Mutations in an antibody Fv modeled against the Tir chaperone protein CesT

Target, Tir chaperone protein (CesT) from Variovorax, possibly a single domain: MSEARSPWREQFIDLALELRRQAGKPAASFQDAPDAPIGMKFHLDGVLFQVTHLDGTGTAADRFLLRCHFGPMPADQMDDALEQALSLNLGMARSGSGVLGIDESLDHLVYSCFVSLRGATHENISEALGDLARLAHEWRAAHAVTLH

Starting Fv: VH: DVQLQESGPSLVKPSQTLSLTCSVTGDIILFSIMSWIRKFPGNRLEYMGFVDDDYKTHYNPSLKSRISITRDTSKNQYYLDLNSVTTEDTATYYCANRNLKYWGQGTLVTVSA VL: DIVLTQSPATLSVTPGNSVSLSCRASQSVGSKLHWYQQKSHESPRLLIKYAKYLESGIPSRFSGSGSGTDFTLSINSVETEDFGMYFCQQSKSDLFTFGGGTKLEIK

Folding the sequences together gives this model.
Amino acid sequence: MSEARSPWREQFIDLALELRRQAGKPAASFQDAPDAPIGMKFHLDGVLFQVTHLDGTGTAADRFLLRCHFGPMPADQMDDALEQALSLNLGMARSGSGVLGIDESLDHLVYSCFVSLRGATHENISEALGDLARLAHEWRAAHAVTLH
Amino acid sequence: DVQLQESGPSLVKPSQTLSLTCSVTGDIILFSIMSWIRKFPGNRLEYMGFVDDDYKTHYNPSLKSRISITRDTSKNQYYLDLNSVTTEDTATYYCANRNLKYWGQGTLVTVSA
Amino acid sequence: DIVLTQSPATLSVTPGNSVSLSCRASQSVGSKLHWYQQKSHESPRLLIKYAKYLESGIPSRFSGSGSGTDFTLSINSVETEDFGMYFCQQSKSDLFTFGGGTKLEIK
């Protein structure tokens, strides 16, 4: 008898697969490792998103990590890009718990936050992703960056 | 909280394949990208390349015909194979994350008959 | 490839004095130029990212300046622990390159 997944892990899997399907990606499956982190990535409106459920790593199982890649850090205008990112962080602090930072593996400006699975639906998560994608596009336009 | 450790042989004969492993531990490694770098005698550093999270390879052109960088996400390991080595490949080999903030301790590989 | 040329190759200094190390790029890298220290038998240590931003835990006597092709690492009042190799590295290209290094040694 295999170990049962938590209800939160199952809800995350269902949500992630639906988001992937809406993004036009083929059906996928997750590895059957209930204690290990699982995740997937997809693009929405040309913006890269990564979603991760950290069950079994000491993080609360009723939430998942969302990362939104605003885009590569510009070679020029670095000071202006950093200042704008700090201003966005201040503005976002009033409406959420996420932060903008520079990804340690990629040279991207990334918004990172935990999202509650309590009451999460495909509709309300998709709306939040759309809002983030719009902000990502505004940042890219202000700094003339191009995604690869 | 990210830890990197290189492992593999310290002595390799000319014309053989040098094979090294980078073991990664720490928080949120699912989408991590690791690079290979080497330091020659005389303190010259050379970036060798990486494999991205879509398994696409990015190699230094000077090594492209001889190098293979692969990953096994289930083991959190990254591998370097360098074929047809010569004494000029004697160096300390490092793995590091993509933006080169976290480095392994390095492993000296000597290529000698 | 983007070639980074560091000068001088060796810099002898009496502790307490200040020094500047140069890195010149063969083409513009904007602000995507980073500085590392490497002491004997240690891995490289990131000092300065994006030309001028001090990495957490690095003493404030270190500073960086420049953009485009000409970059400088400055050490104000050199301490004995600062002796070793210093490298610049560019991240403008996906295939990073390093400068040839500057050895900082006691005079």
């Amino acid at each position: 008898m295999s170990e049962a997944r938590s209800p939160w892990r199952e809800q995350f899997i269902d949500l992630a697969l639906e988001l992937r399907r809406q993004a036009g990606k083929p059906a996928a499956s997750f590895q059957d490792a209930p204690d290990a982190p699982i995740g997937m990535k997809f693009h929405l409106d040309g913006v890269l998103f990564q979603v991760t459920h950290l069950d079994g790593t000491g993080t609360a199982a009723d939430r998942f990590l969302l990362r939104c890649h605003f885009g590569p850090m510009p070679a020029d205008q670095m000071d202006d890009a950093l200042e704008q990112a700090l201003s966005l962080n201040l503005g976002m602090a009033r409406s959420g718990s996420g932060v903008l930072g520079i990804d340690e593996s990629l040279d991207h400006l990334v918004y990172s936050c935990f999202v509650s699975l309590r009451g999460a639906t495909h509709e309300n998560i998709s709306e939040a992703l759309g809002d983030l994608a719009r902000l990502a596009h505004e940042w890219r336009a202000a700094h003339a960056v191009t995604l690869h | 909280d990210v830890q990197l450790q290189e492992s593999g042989p310290s002595l390799v004969k000319p014309s053989q394949t040098l094979s090294l492993t980078c073991s990664v531990t720490g928080d949120i490694i699912l989408f991590s990208i690791m690079s290979w770098i080497r330091k020659f005698p005389g303190n010259r550093l050379e970036y060798m390349g990486f494999v991205d999270d879509d398994y696409k390879t990015h190699y230094n052109p000077s090594l492209k015909s001889r190098i293979s960088i692969t990953r096994d996400t289930s083991k959190n390991q990254y591998y370097l194979d360098l074929n047809s080595v010569t004494t000029e490949d004697t160096a300390t080999y490092y793995c590091a994350n993509r933006n080169l903030k976290y480095w392994g301790q390095g492993t000296l590989v000597t290529v000698s008959a | 490839d983007i070639v980074l040329t560091q000068s001088p190759a060796t810099l002898s200094v009496t502790p307490g004095n200040s020094v500047s190390l140069s890195c010149r790029a063969s083409q513009s890298v904007g602000s995507k130029l980073h500085w590392y220290q490497q002491k004997s038998h240690e891995s490289p240590r990131l000092l300065i990212k994006y030309a001028k931003y001090l990495e957490s835990g690095i003493p404030s006597r270190f500073s960086g300046s420049g953009s485009g092709t000409d970059f400088t690492l400055s050490i104000n009042s050199v301490e004995t622990e600062d002796f070793g190799m210093y490298f610049c590295q560019q991240s403008k290209s996906d295939l990073f390159t390093f400068g040839g290094g500057t050895k900082l040694e006691i005079k």

The site spans strand residues I38 to K41 and Q50 to T52, the segment from D103 to D107, and a loop and helix from A75 to D79. The heavy chain (HC) meets the strands and the E104 loop, while the light chain (LC) lies against M78 and D107. Numbering is sequential along each chain, and residues without an HC or LC prefix belong to the target. All structures are computed, so every effect on binding is a prediction. Each variant is compared with the template, the best design up to that point.

The first variant carries LC S31Y, in CDR-L1, where the serine touches M78 and forms a backbone hydrogen bond with A75. The mutation is predicted to be deleterious. Tyrosine keeps these contacts and adds none, while HC N99 and HC Y102 loosen their hold on E104. The local contacts do not explain the result.

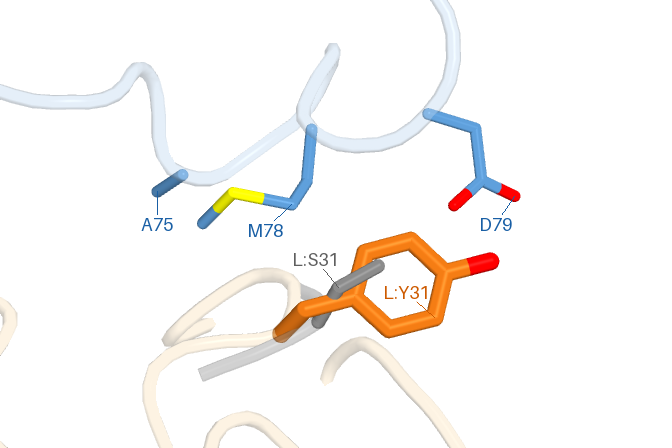
LC S31Y near A75, M78 and D79, with the old side chain in gray, the new one in orange and target residues in blue. Here and below, any dashes link polar atoms that lie close in one sampled model; only those that persist from model to model count as bonds in the text.

HC F31W replaces a CDR-H1 phenylalanine lying against G39, M40 and Q50. Predicted binding is improved, and the variant becomes the template. Tryptophan keeps those contacts, reaches K41 and hydrogen bonds to T52. The indole probably suits this strand surface because it offers a broader flat face together with an NH donor.

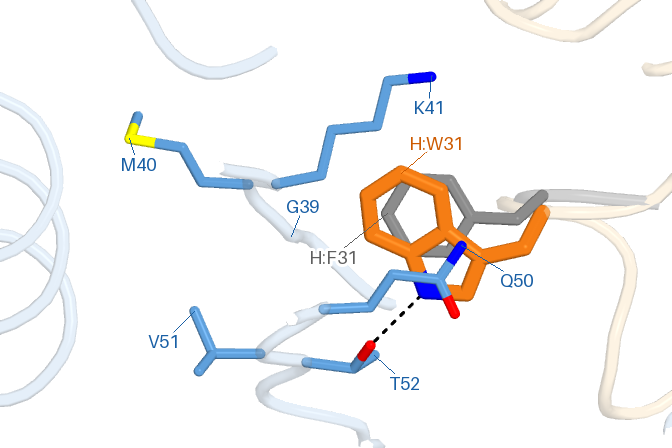
HC F31W with G39, M40, K41, Q50, V51 and T52.

HC I28V and HC S32N are made together in CDR-H1. The isoleucine has no stable target contact, and the serine only grazes S105. The pair is predicted to be neutral and is not kept. Neither replacement engages the target any further, consistent with peripheral positions.

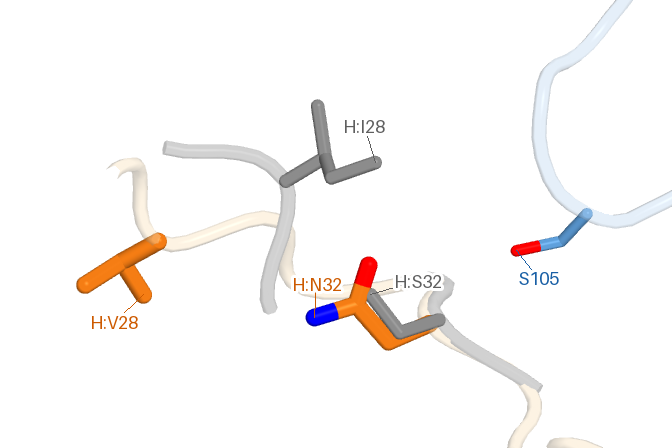
HC I28V and HC S32N near S105, with the old binder superposed on the new pose.

In CDR-H3, HC R98Q and HC Y102N replace an arginine resting on S105 and a tyrosine that touches and hydrogen bonds to E104. This variant is predicted to bind more weakly. The glutamine contacts L106 instead, and the asparagine makes no lasting contact. Losing the grip on E104, or a positive charge near this acidic loop, could be responsible.

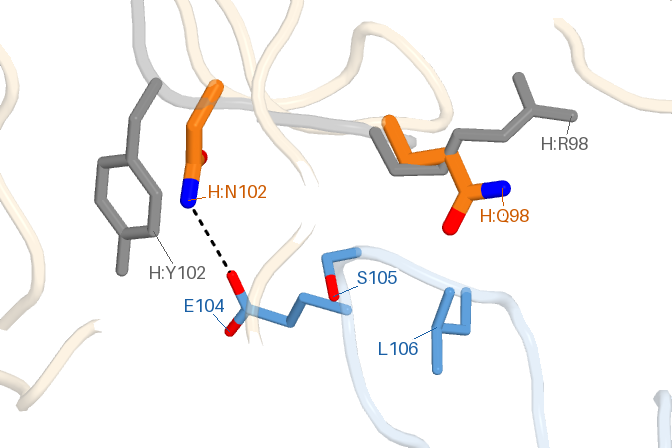
HC R98Q and HC Y102N beside E104, S105 and L106.

The next variant combines HC I33Y with HC Y102R. The CDR-H1 isoleucine touches L106 and hydrogen bonds to S105 through its backbone, while the tyrosine hydrogen bonds to E104. The combination is predicted to be beneficial, and both mutations enter the template. HC Y33 keeps the backbone bond and covers S105 as well as L106, and HC R102 forms a salt bridge with E104. Wider packing and charge pairing may both contribute, but their shares cannot be separated.

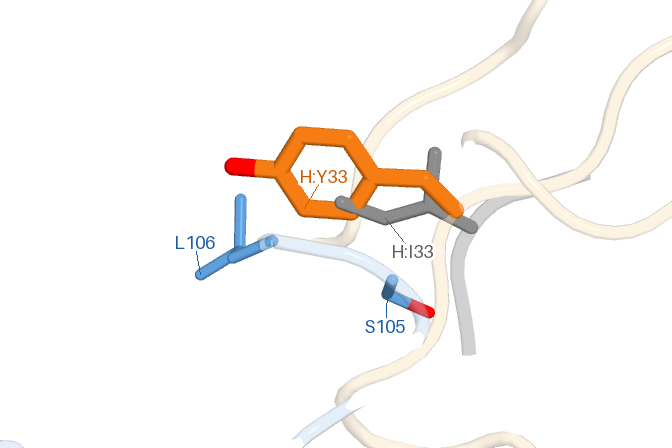
HC I33Y against S105 and L106.

HC Y33K exchanges the ring covering S105 and L106 for a flexible, charged side chain. Predicted binding is reduced. Lysine still touches L106 but loses both the packing and the backbone bond at S105, suggesting that it fits this uncharged patch less well.

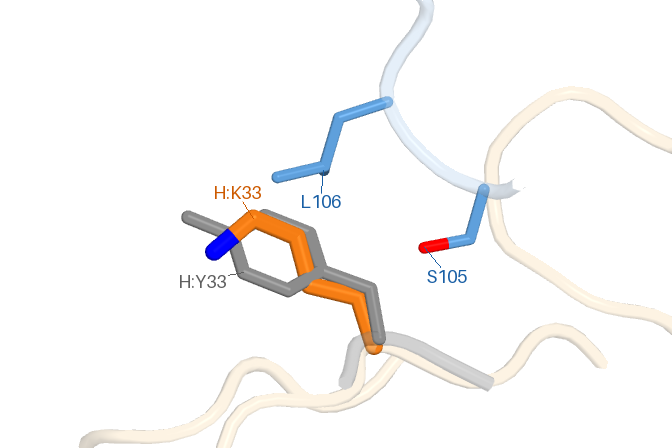
HC Y33K beside S105 and L106.

LC S31R alters a serine that now only brushes A75 and D76. Predicted binding is essentially unchanged, and the serine stays. Arginine lies against both residues without forming a salt bridge to D76, so added contact at this edge appears to be worth little.

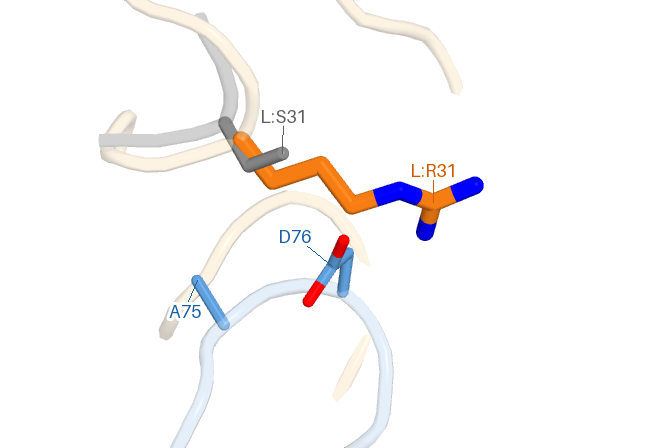
LC S31R next to A75 and D76.

HC W31L substitutes leucine for the indole that spans G39 to K41 and Q50 and bonds to T52. The mutation is predicted to be strongly deleterious. The variant has no reliably modeled binding orientation, so its contacts cannot be assigned. Hydrophobicity alone seems insufficient where phenylalanine and tryptophan provide a flat ring.

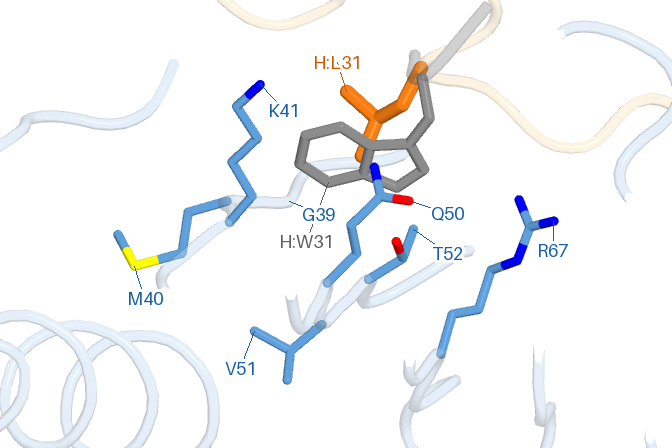
HC W31L with G39 to K41, Q50 to T52 and R67.

HC I28T and HC Y33T replace an isoleucine that now touches P37 and L54 and the tyrosine over S105 and L106. Together they are predicted to be neutral, and neither is retained. HC T28 contacts only P37 and HC T33 scarcely reaches S105, while HC N97 and HC N99 gain contacts with S105. These gains might offset the losses, although HC N99 gains the same contacts in the deleterious HC Y33K variant.

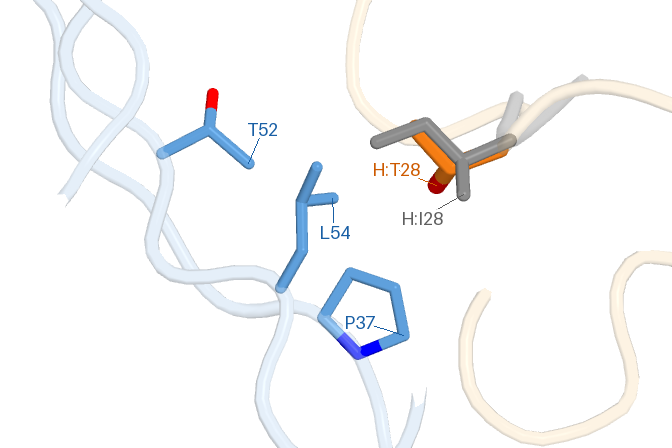
HC I28T near P37, T52 and L54.

HC S32H is paired with HC K101R. The serine lies at the margin of S105, and the CDR-H3 lysine forms a salt bridge with E104. Predicted binding is about the same, so the template stands. Histidine remains marginal and arginine hardly meets E104. The lysine's salt bridge thus seems dispensable, perhaps because HC R102 already pairs with that glutamate.

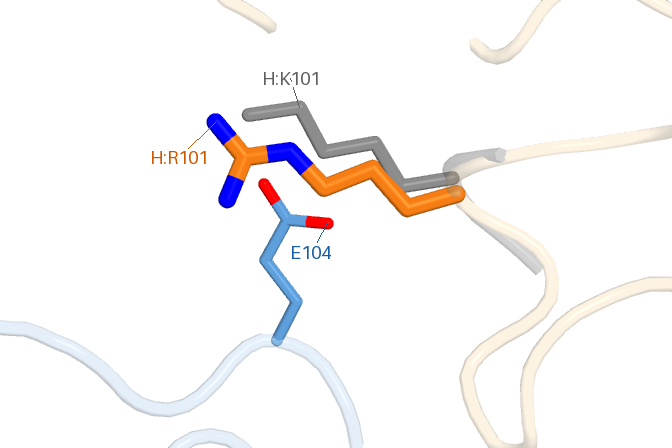
HC K101R near E104.

HC D53Y replaces a CDR-H2 aspartate that forms a salt bridge with K41. The variant is predicted to bind much more weakly. Tyrosine rests against K41 but cannot balance its charge. The lost ion pair is the likely cause, even with HC D54 still present next door.

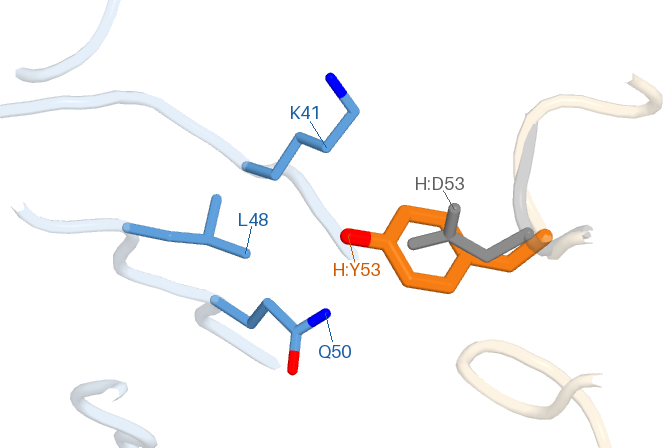
HC D53Y with K41, L48 and Q50.

HC Y33W and HC N97K change the ring over S105 and L106 and a CDR-H3 asparagine that just reaches E104. This variant is predicted to bind more tightly and becomes the template. Tryptophan preserves the tyrosine's contacts, HC K97 lies against E104, and HC N99 gains a backbone-to-backbone bond with E104, while HC K101 loses its salt bridge. The larger ring, the added charge near an acidic loop, or both may account for the gain.

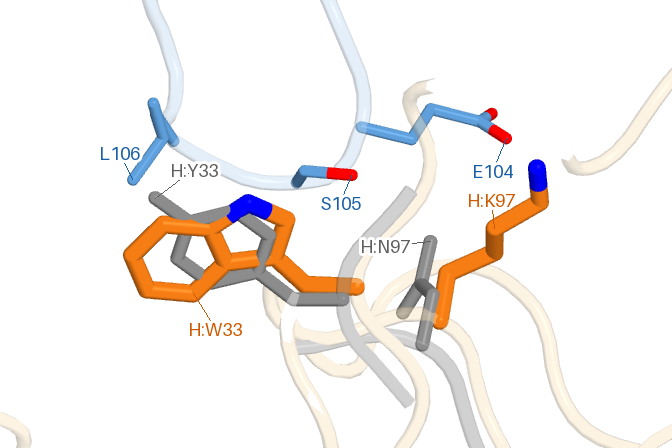
HC Y33W and HC N97K with E104, S105 and L106.

HC W31E is combined with LC Y50F. The tryptophan covers the strands and bonds to T52, and the CDR-L2 tyrosine touches A75 and M78 and hydrogen bonds to D107. Predicted binding is sharply reduced. The Fv shifts on the target, HC E31 pairs with R20, and HC D54 loses its salt bridge to K41. LC F50 contacts M78, I102 and D107 but lacks the hydroxyl for a hydrogen bond. By analogy with HC W31L, loss of the indole is a plausible cause, though LC Y50F may contribute.

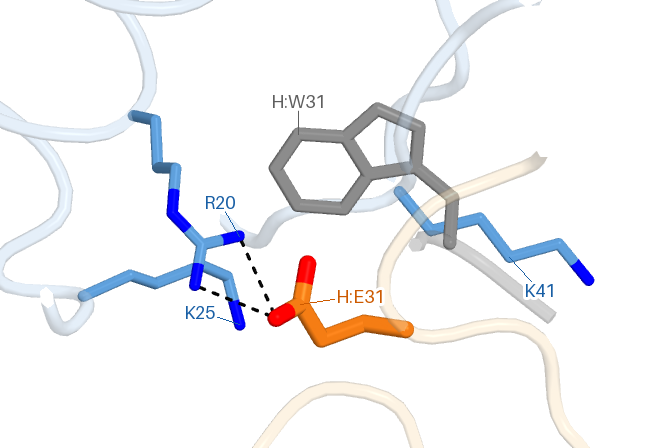
HC W31E with R20, K25 and K41, the old binder superposed on the new pose.

HC W33T puts a small side chain in place of the indole on S105 and L106. It is predicted to be deleterious. Threonine keeps the backbone bond to S105 but packs against neither residue. This suggests that the tryptophan's coverage matters, even though threonine was tolerated in place of tyrosine alongside HC I28T.

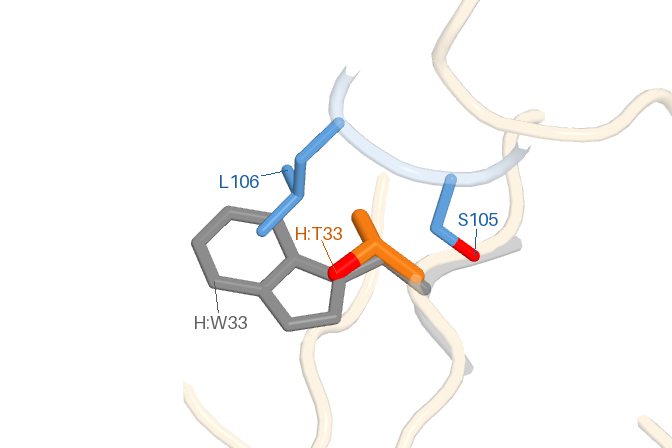
HC W33T beside S105 and L106.

The best design carries HC F31W, HC I33W, HC N97K and HC Y102R with an unchanged LC. Its interface is modeled with confidence, and it is predicted to bind much more tightly than the starting Fv.

Final Fv: VH: DVQLQESGPSLVKPSQTLSLTCSVTGDIILWSWMSWIRKFPGNRLEYMGFVDDDYKTHYNPSLKSRISITRDTSKNQYYLDLNSVTTEDTATYYCAKRNLKRWGQGTLVTVSA VL: DIVLTQSPATLSVTPGNSVSLSCRASQSVGSKLHWYQQKSHESPRLLIKYAKYLESGIPSRFSGSGSGTDFTLSINSVETEDFGMYFCQQSKSDLFTFGGGTKLEIK

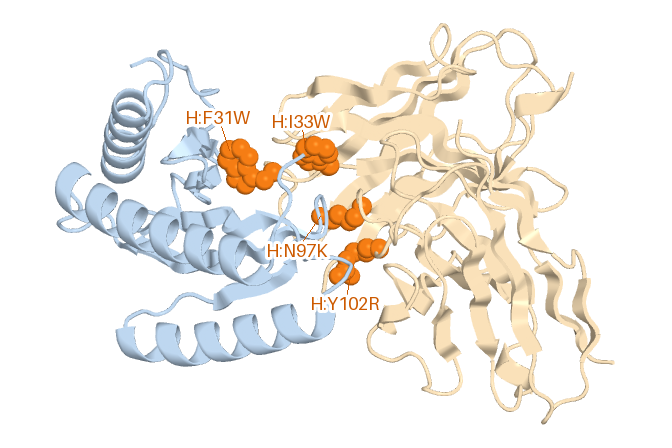
The final complex, with the target in pale blue, the binder in pale orange and side chains that differ from the start as orange spheres.

For this target, the predictions favor a broad aromatic side chain at HC 31, with tryptophan covering G39 to K41 and Q50 and bonding to T52, and an aspartate at HC 53 to pair with K41. They also favor tryptophan at HC 33 over S105 and L106. Basic residues at HC 97 and HC 102 appear to suit E104, although each was introduced alongside another mutation. HC D54 on K41, HC N99 on E104 and D107, and LC Y50 and LC Y53 around M78 complete the modeled interface, but none was varied alone. The substitutions tried at HC 28, HC 32 and HC 101 bring no predicted gain. The models argue against a nonaromatic residue at HC 31, tyrosine at HC 53 or LC 31, lysine or threonine in place of the best ring at HC 33, and short neutral amides at both HC 98 and HC 102.